Scientist: How does a nanobody grip a small greasy patch with charged side chains on one edge and a polar loop on another? That is the problem at this site on a DNA-binding helix-turn-helix protein from Bacillota.

The target sequence is: MKPMYVSINSEKTGANLKSLFKNNGYSVRDIQLVMGFENPQSIYKWLSGRSLPSLDNLVILSKVLHTTIEDILVIDGDVVFLFFIRNNLR

The starting nanobody is: QVQLVESGGGLVQAEGSLRLSCLVSGDISSFNVVGWYRQAPGKQREFVARIIPFGITDYADSVRGRFTISKDNSKKTLYLQMGSLQPEDTAVYYCRLEGRSDYWGQGTQVTVSS

In silico complex, binder last:
Amino acid sequence: MKPMYVSINSEKTGANLKSLFKNNGYSVRDIQLVMGFENPQSIYKWLSGRSLPSLDNLVILSKVLHTTIEDILVIDGDVVFLFFIRNNLR
Amino acid sequence: QVQLVESGGGLVQAEGSLRLSCLVSGDISSFNVVGWYRQAPGKQREFVARIIPFGITDYADSVRGRFTISKDNSKKTLYLQMGSLQPEDTAVYYCRLEGRSDYWGQGTQVTVSS
Repeated sequence: MKPMYVSINSEKTGANLKSLFKNNGYSVRDIQLVMGFENPQSIYKWLSGRSLPSLDNLVILSKVLHTTIEDILVIDGDVVFLFFIRNNLR
Repeated sequence: QVQLVESGGGLVQAEGSLRLSCLVSGDISSFNVVGWYRQAPGKQREFVARIIPFGITDYADSVRGRFTISKDNSKKTLYLQMGSLQPEDTAVYYCRLEGRSDYWGQGTQVTVSS
């Protein structure tokens, strides 16, 4: 018997962020300024999936993207767990 | 549909000032990014100024310190105050609203004479 496995898919989360930026009319520069970053390198790492935004960054992103942190994140895991969280996101 | 009506353009001498207005038929606050762009003859349209979330403003380097963007949500109007105008500021100026939809104004001509 295995423990339940959950992970965040960083590549798909990055692709989702890219779509969310586009659908909300944001450039990378806009997000850089909103986040208070001196350069866009962290944002490009998020979009490519090389890193995830921190929890603090996700709070800001969820507000400016008009969505939830869970909708930003792409979650992989056991089928039972994914079914449970998808039905509770209402 | 949202409609944008620009005004305030015209002919002005170098070192002069103009204030552009963009009257919006809808609620400006429903847009994530609002701003001004310009296009000089024979050139590509370029960014001038924008307001992004949290009231943060951003300017092209060529206008920083001379131009000021602002908005008045109650009057449904976006403004561009242009000071210390130079002939190279001559262009058609466009307002733009960005969010889930993207709208452009028709443009207003600004001509700065020497």

Colleague: Every structure and outcome here is computed, with no experiment behind it. Numbering runs sequentially along each chain, rather than by an antibody scheme. The target's helices supply hydrophobic Leu33, Val34, Ile60 and Val64 and charged Arg29 and Asp30, all facing the binder's CDR2. CDR1 and CDR3 meet the target around Asn24, Gly25, Tyr26 and His66. Each variant is compared with the baseline, the best design so far.

Scientist: The binder's Arg50 forms a salt bridge with target Asp30 but sits near Arg29, while its Asp58 pairs with Arg29 and touches Leu33. With glutamine in place of Arg50 and lysine in place of Asp58, does it retain less affinity?

Colleague: Yes, far less is predicted, and no reliable pose emerges. Neither salt bridge can survive these swaps, and lysine would probably repel the target's Arg29.

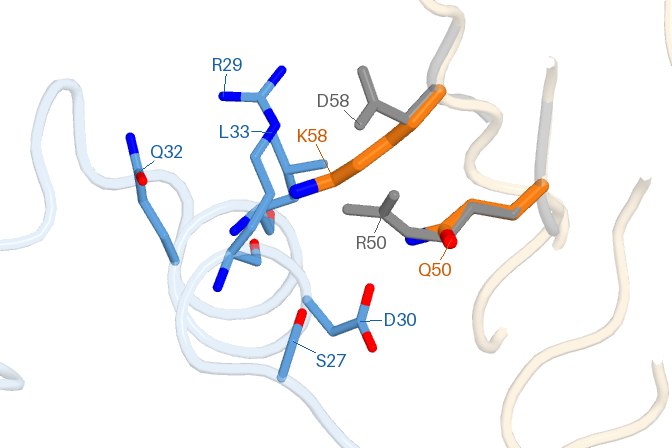
Glutamine at 50 and lysine at 58, laid onto the baseline pose near target Arg29 and Asp30, with old side chains gray, new ones orange and target residues blue. The close-ups each come from a single predicted structure, whose polar contacts are dashed; a bond that most other predictions lack is treated as absent in the text.

Scientist: The binder's Val33 rests against target Tyr26. With isoleucine in place of Val33 and tryptophan in place of Arg50, the partner of target Asp30, is the complex more or less stable?

Colleague: Much less stable in the prediction, with no trustworthy placement. A bulky, neutral indole cannot replace the charge pairing, though the two swaps can't be separated here.

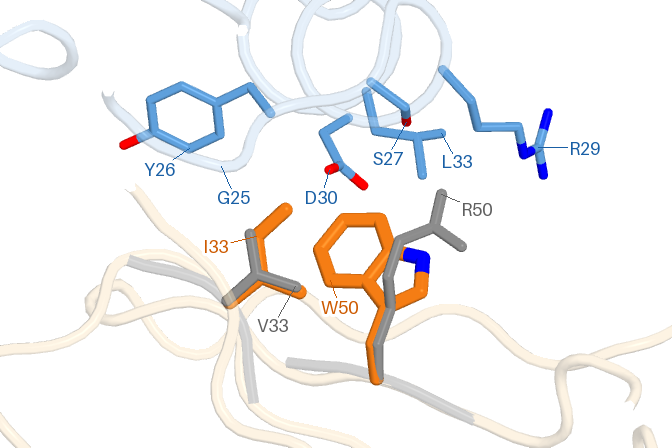
Isoleucine at 33 and tryptophan at 50, overlaid on the baseline pose near target Tyr26, Arg29 and Asp30.

Scientist: The binder's Gly99 makes a backbone-to-backbone hydrogen bond with target Gly25. Could glutamine in place of Gly99, with proline in place of Val33 beside target Tyr26, weaken the interaction?

Colleague: Yes, it is expected to weaken sharply, and the binder finds no convincing position. Proline restricts the backbone and glutamine adds bulk at a close approach, so either might disturb the fit.

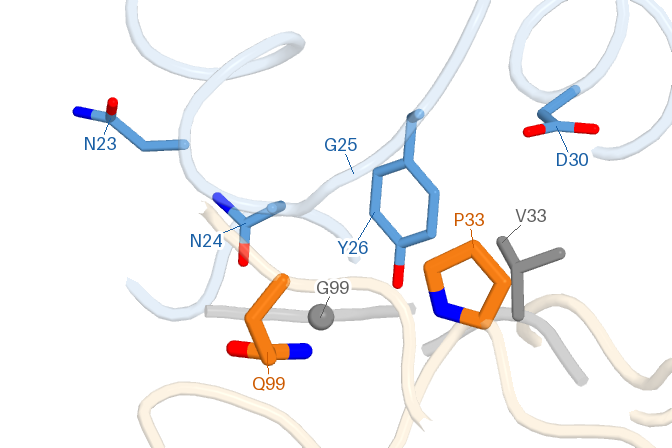
Proline at 33 and glutamine at 99, with target Asn24, Gly25 and Tyr26.

Scientist: Take glutamine in place of Gly99 again, now with isoleucine in place of Val33. Those are the same contacts, to target Gly25 and Tyr26. Does the binder attach better than the baseline?

Colleague: No, it is predicted to attach far less well, again without a dependable pose. Glutamine is common to both variants, which casts suspicion on it without isolating it.

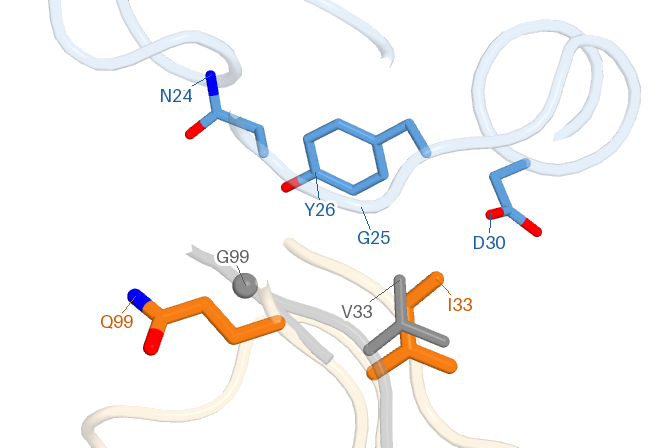
Isoleucine at 33 and glutamine at 99, with target Gly25 and Tyr26.

Scientist: The binder's Ile52 lies against target Asp30, Leu33 and Val34. Is valine in place of Ile52, with isoleucine in place of the salt-bridging Arg50, likely to hurt?

Colleague: Yes, the predicted loss is large, and the docking is too uncertain to read. Plausibly the target's Asp30 is left without a countercharge while the shorter valine covers less of the helix.

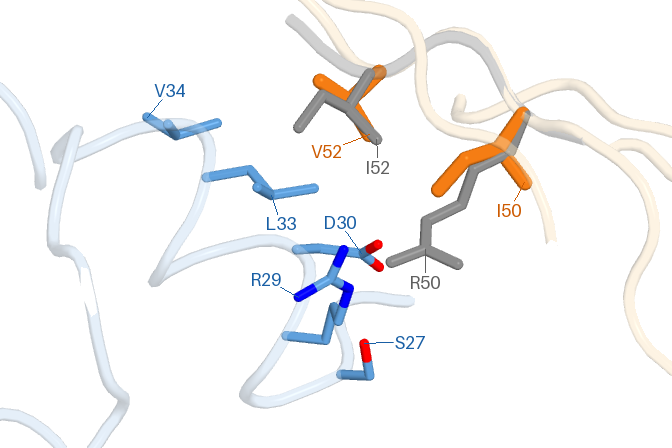
Isoleucine at 50 and valine at 52, laid onto the baseline pose near target Asp30, Leu33 and Val34.

Scientist: With threonine in place of Ile52 on that helix, and serine in place of Gly99 opposite target Gly25, does the binder retain less affinity?

Colleague: Yes, much less by prediction, and no clear binding mode appears. Threonine brings a hydroxyl to a largely greasy contact, and even serine may crowd the backbone hydrogen bond.

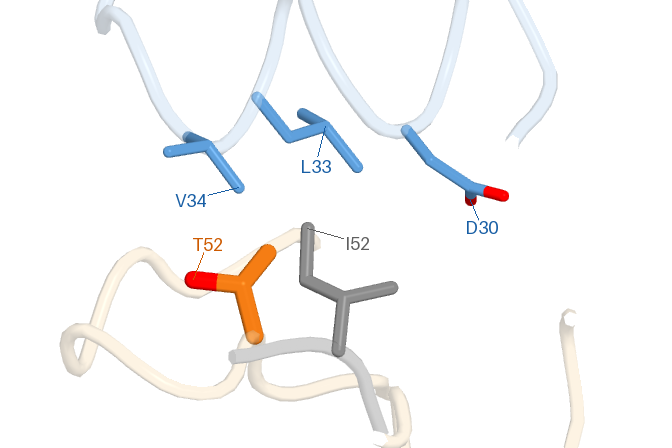
Threonine at 52, with target Asp30, Leu33 and Val34.

Scientist: The binder's Asp58 pairs with target Arg29 and touches Leu33, while its Glu98 only grazes Asn24 and Gly25. With glutamate in place of Asp58 and lysine in place of Glu98, is the complex more or less stable?

Colleague: More stable, the prediction says, so both swaps enter the baseline. Glu58 keeps both contacts, although it comes near the like-charged target Asp30. Lys98 settles against target Gly25 and hydrogen bonds to its backbone, and the binder's framework Arg64 is no longer close to target Arg29. The added bond and reduced repulsion could both contribute, so neither swap gets sole credit.

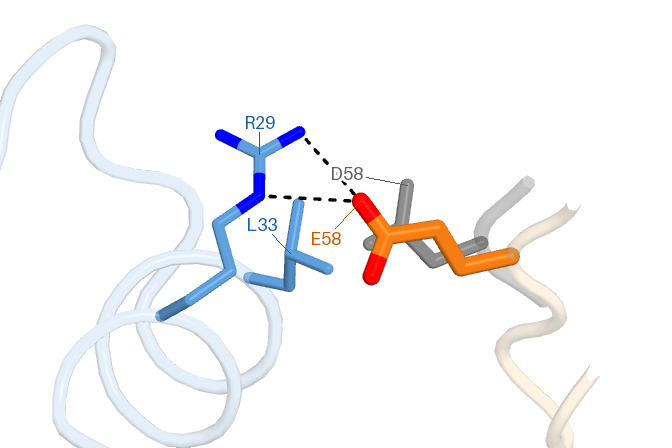
Glutamate at 58, with target Arg29 and Leu33.

Scientist: The binder's Pro53 nestles among target Tyr26, Val34 and Val64, and its Arg100 just brushes Asn23 and Asn24. Could lysine in place of each weaken the interaction?

Colleague: Yes, a severe weakening is predicted, with no credible pose. I suspect position 53, where a flexible, charged chain replaces a rigid ring in hydrophobic surroundings, but both changed together.

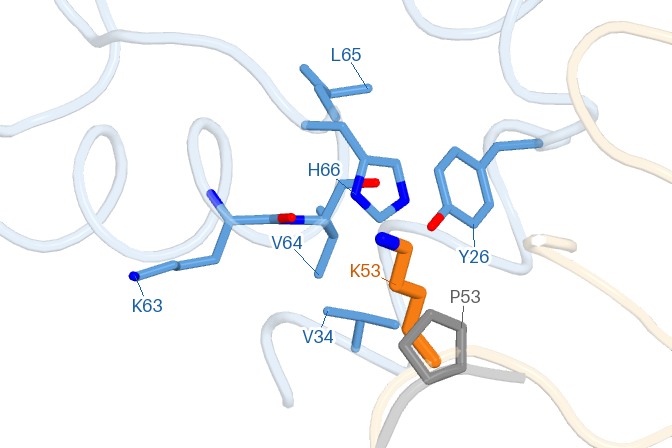
Lysine at 53, overlaid on the baseline pose near target Tyr26, Val34 and Val64.

Scientist: The binder's Phe54 covers target Val34, Ile60 and Val64. With glycine in place of Phe54 and leucine in place of the peripheral Arg100, does it attach better?

Colleague: No, modelled attachment is far poorer, and the placement is unresolved. Removing the ring probably leaves that hydrophobic patch bare, though a contribution from position 100 can't be excluded.

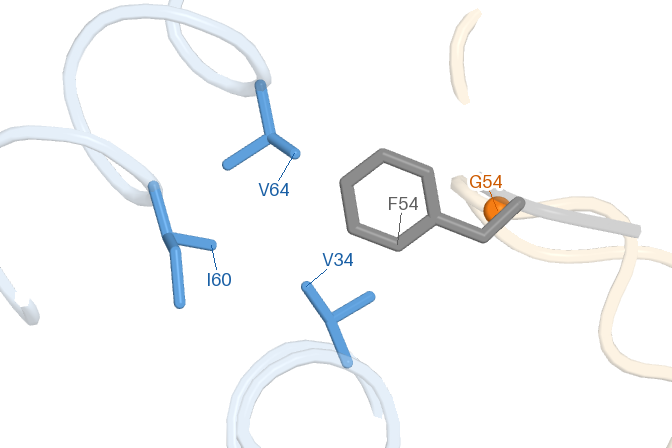
Glycine at 54, laid onto the baseline pose near target Val34, Ile60 and Val64.

Scientist: The binder's Asn32 hydrogen bonds to target Asn24, including its backbone, and to Tyr26 and His66, while leaning on Tyr26. Is tyrosine in place of Asn32, with asparagine in place of Gly99 opposite target Gly25, likely to hurt?

Colleague: Yes, badly, according to a prediction that offers no firm pose. A small amide can donate and accept several hydrogen bonds at once, which a large phenol is unlikely to reproduce. Losing the glycine may add to the damage.

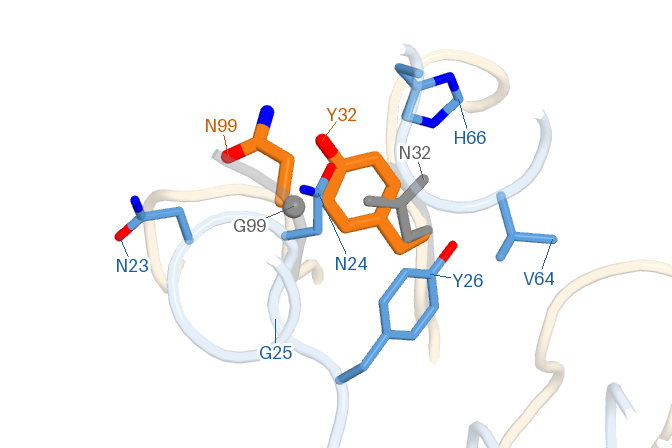
Tyrosine at 32 and asparagine at 99, overlaid on the baseline pose near target Asn24, Gly25, Tyr26 and His66.

Scientist: With threonine in place of Val33, against target Tyr26, and phenylalanine in place of Ile52, against target Asp30, Leu33 and Val34, does the binder retain less affinity?

Colleague: Yes, computed affinity drops steeply, and no reliable arrangement is found. Threonine makes a nonpolar contact more polar, and phenylalanine may be the wrong shape for the space isoleucine fills.

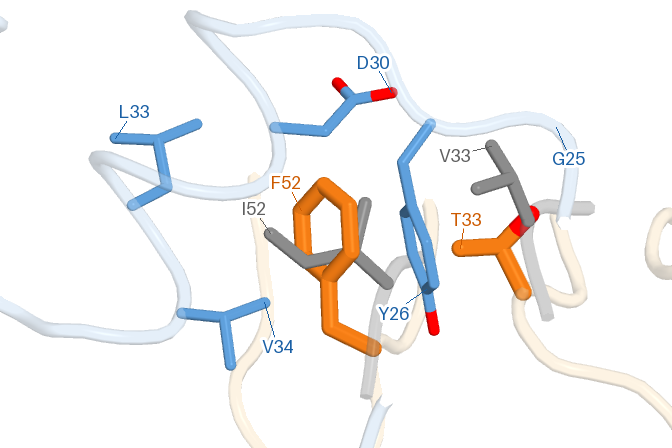
Threonine at 33 and phenylalanine at 52, with target Tyr26, Asp30, Leu33 and Val34.

Scientist: The binder's Glu58 holds target Arg29 and touches Leu33, and its Lys98 bonds to Gly25. With proline in place of Glu58 and glycine in place of Lys98, is the complex more or less stable?

Colleague: Far less stable, as modelled, and the binder shifts. Pro58 only skims target Asp30, and Gly98 hardly reaches Asn24. The binder's Asn32 loses its hydrogen bonds to target Asn24 and Tyr26. Its Arg50 and Arg96 gain bonds to the target backbone at Gly25 and Asn23, respectively, and its Ile52 meets Tyr26, but these apparently don't compensate.

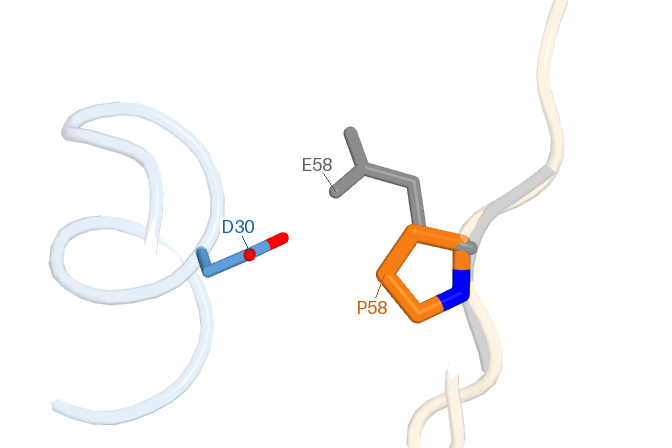
Proline at 58 near target Asp30, with the old binder laid onto the new pose.

Scientist: Could isoleucine in place of Val33, on target Tyr26, and lysine in place of Arg50, which pairs with target Asp30 but lies near Arg29, weaken the interaction?

Colleague: Unlikely; the prediction is that they strengthen it, and both join the baseline. Ile33 still rests on target Tyr26, and Lys50 keeps the Asp30 salt bridge without the close approach to Arg29. Less repulsion and slightly fuller packing are plausible reasons. Since isoleucine fits here, the earlier losses involving it more likely came from the accompanying Trp50 or Gln99.

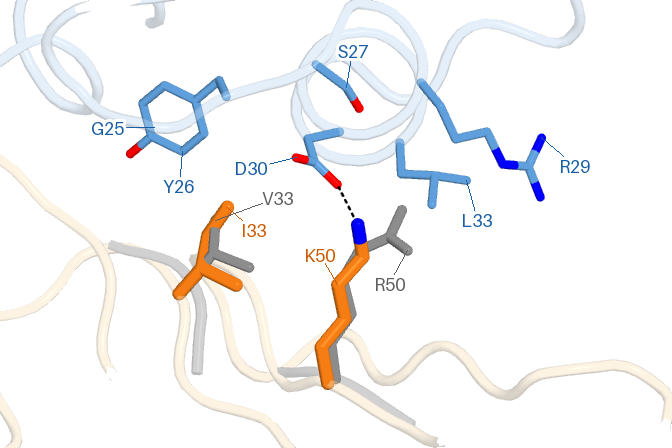
Isoleucine at 33 and lysine at 50, with target Tyr26, Arg29 and Asp30.

Scientist: The binder's Ile56 touches target Leu33, and its Asn32 links target Asn24, Tyr26 and His66. With tyrosine in place of Ile56 and phenylalanine in place of Asn32, does it attach better?

Colleague: No, it is expected to attach much less well, with no settled pose. Phenylalanine's side chain cannot make the amide's hydrogen bonds, which may be explanation enough. The tyrosine's own effect is unclear.

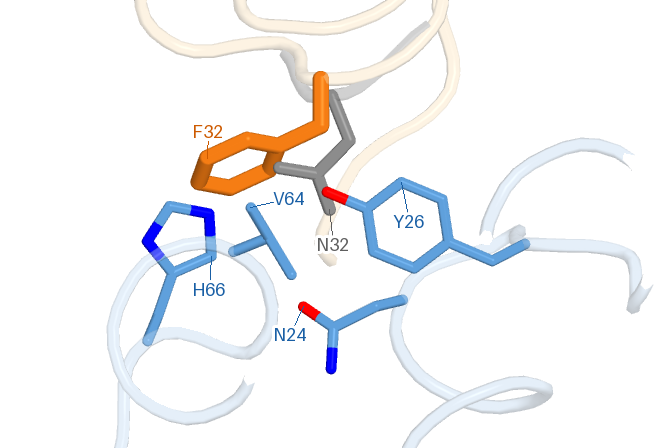
Phenylalanine at 32, laid onto the baseline pose near target Asn24, Tyr26 and His66.

Scientist: Is proline in place of Ile33, on target Tyr26, with aspartate in place of Glu58, on target Arg29 and Leu33, likely to hurt?

Colleague: Yes, it is predicted to hurt, and the pose moves. Pro33 touches target Asn24 and Tyr26, but Asp58 loses both contacts and sits near the like-charged Asp30. The binder's Asn32 gives up its bonds to target Asn24 and its packing on Tyr26, gaining a backbone hydrogen bond with His66. Its Lys50 finds the backbone of target Gly25, and its Ile52 reaches Tyr26. Aspartate paired with Arg29 in the starting design, so the shift, perhaps driven by proline, may matter more than the shorter acid.

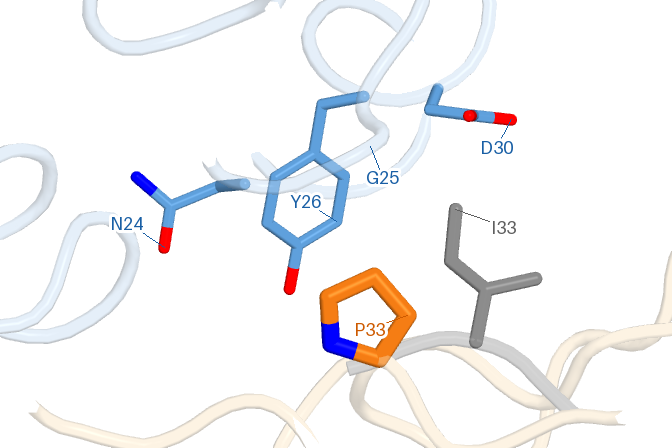
Proline at 33, with target Asn24, Gly25 and Tyr26.

Scientist: With threonine in place of Asn32, amid its hydrogen bonds to target Asn24, Tyr26 and His66, and arginine in place of Ile56, on target Leu33, does the binder retain less affinity?

Colleague: Yes, far less is predicted, and its position is uncertain. Threonine is polar but probably lacks the amide's reach and geometry, while arginine brings a charge to a hydrophobic contact.

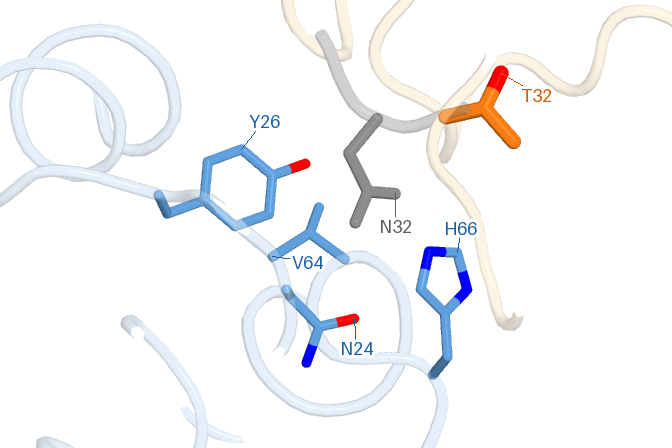
Threonine at 32, overlaid on the baseline pose near target Asn24, Tyr26 and His66.

Scientist: Which design comes out best overall?

Colleague: The one carrying Ile33, Lys50, Glu58 and Lys98. It is predicted to bind better than the start, with moderate confidence in the interface.

Its sequence is: QVQLVESGGGLVQAEGSLRLSCLVSGDISSFNIVGWYRQAPGKQREFVAKIIPFGITEYADSVRGRFTISKDNSKKTLYLQMGSLQPEDTAVYYCRLKGRSDYWGQGTQVTVSS

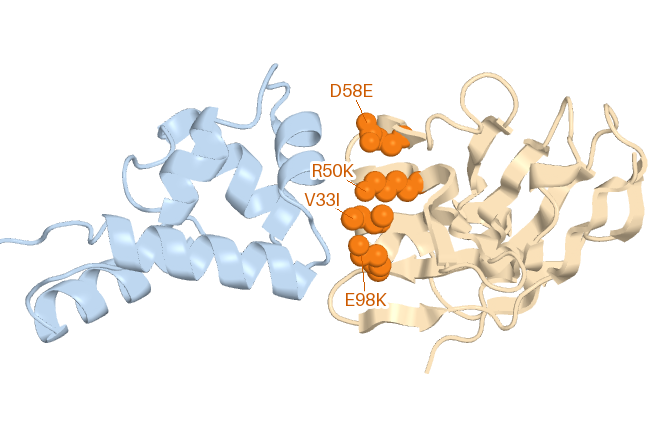
The whole final complex, with the target pale blue, the binder pale orange and the side chains that differ from the start as orange spheres.

Scientist: So what does this target want from a binder?

Colleague: The predictions favor a hydrophobic CDR2 surface, with the binder's Ile52, Pro53, Phe54 and Ile56 covering the patch around target Leu33, Val34, Ile60 and Val64. Beside it they favor complementary charges, lysine at 50 for target Asp30 and glutamate at 58 for Arg29. On the polar side, they favor asparagine at 32 for its hydrogen bonds, a branched hydrophobe at 33 against target Tyr26, and lysine at 98 with glycine at 99 along target Gly25.

They argue against losing either salt bridge, replacing the binder's Asn32 or Gly99, putting proline at 33, or reshaping the hydrophobic surface or adding charge to it. Because the swaps all come in pairs, each single-position preference remains an inference.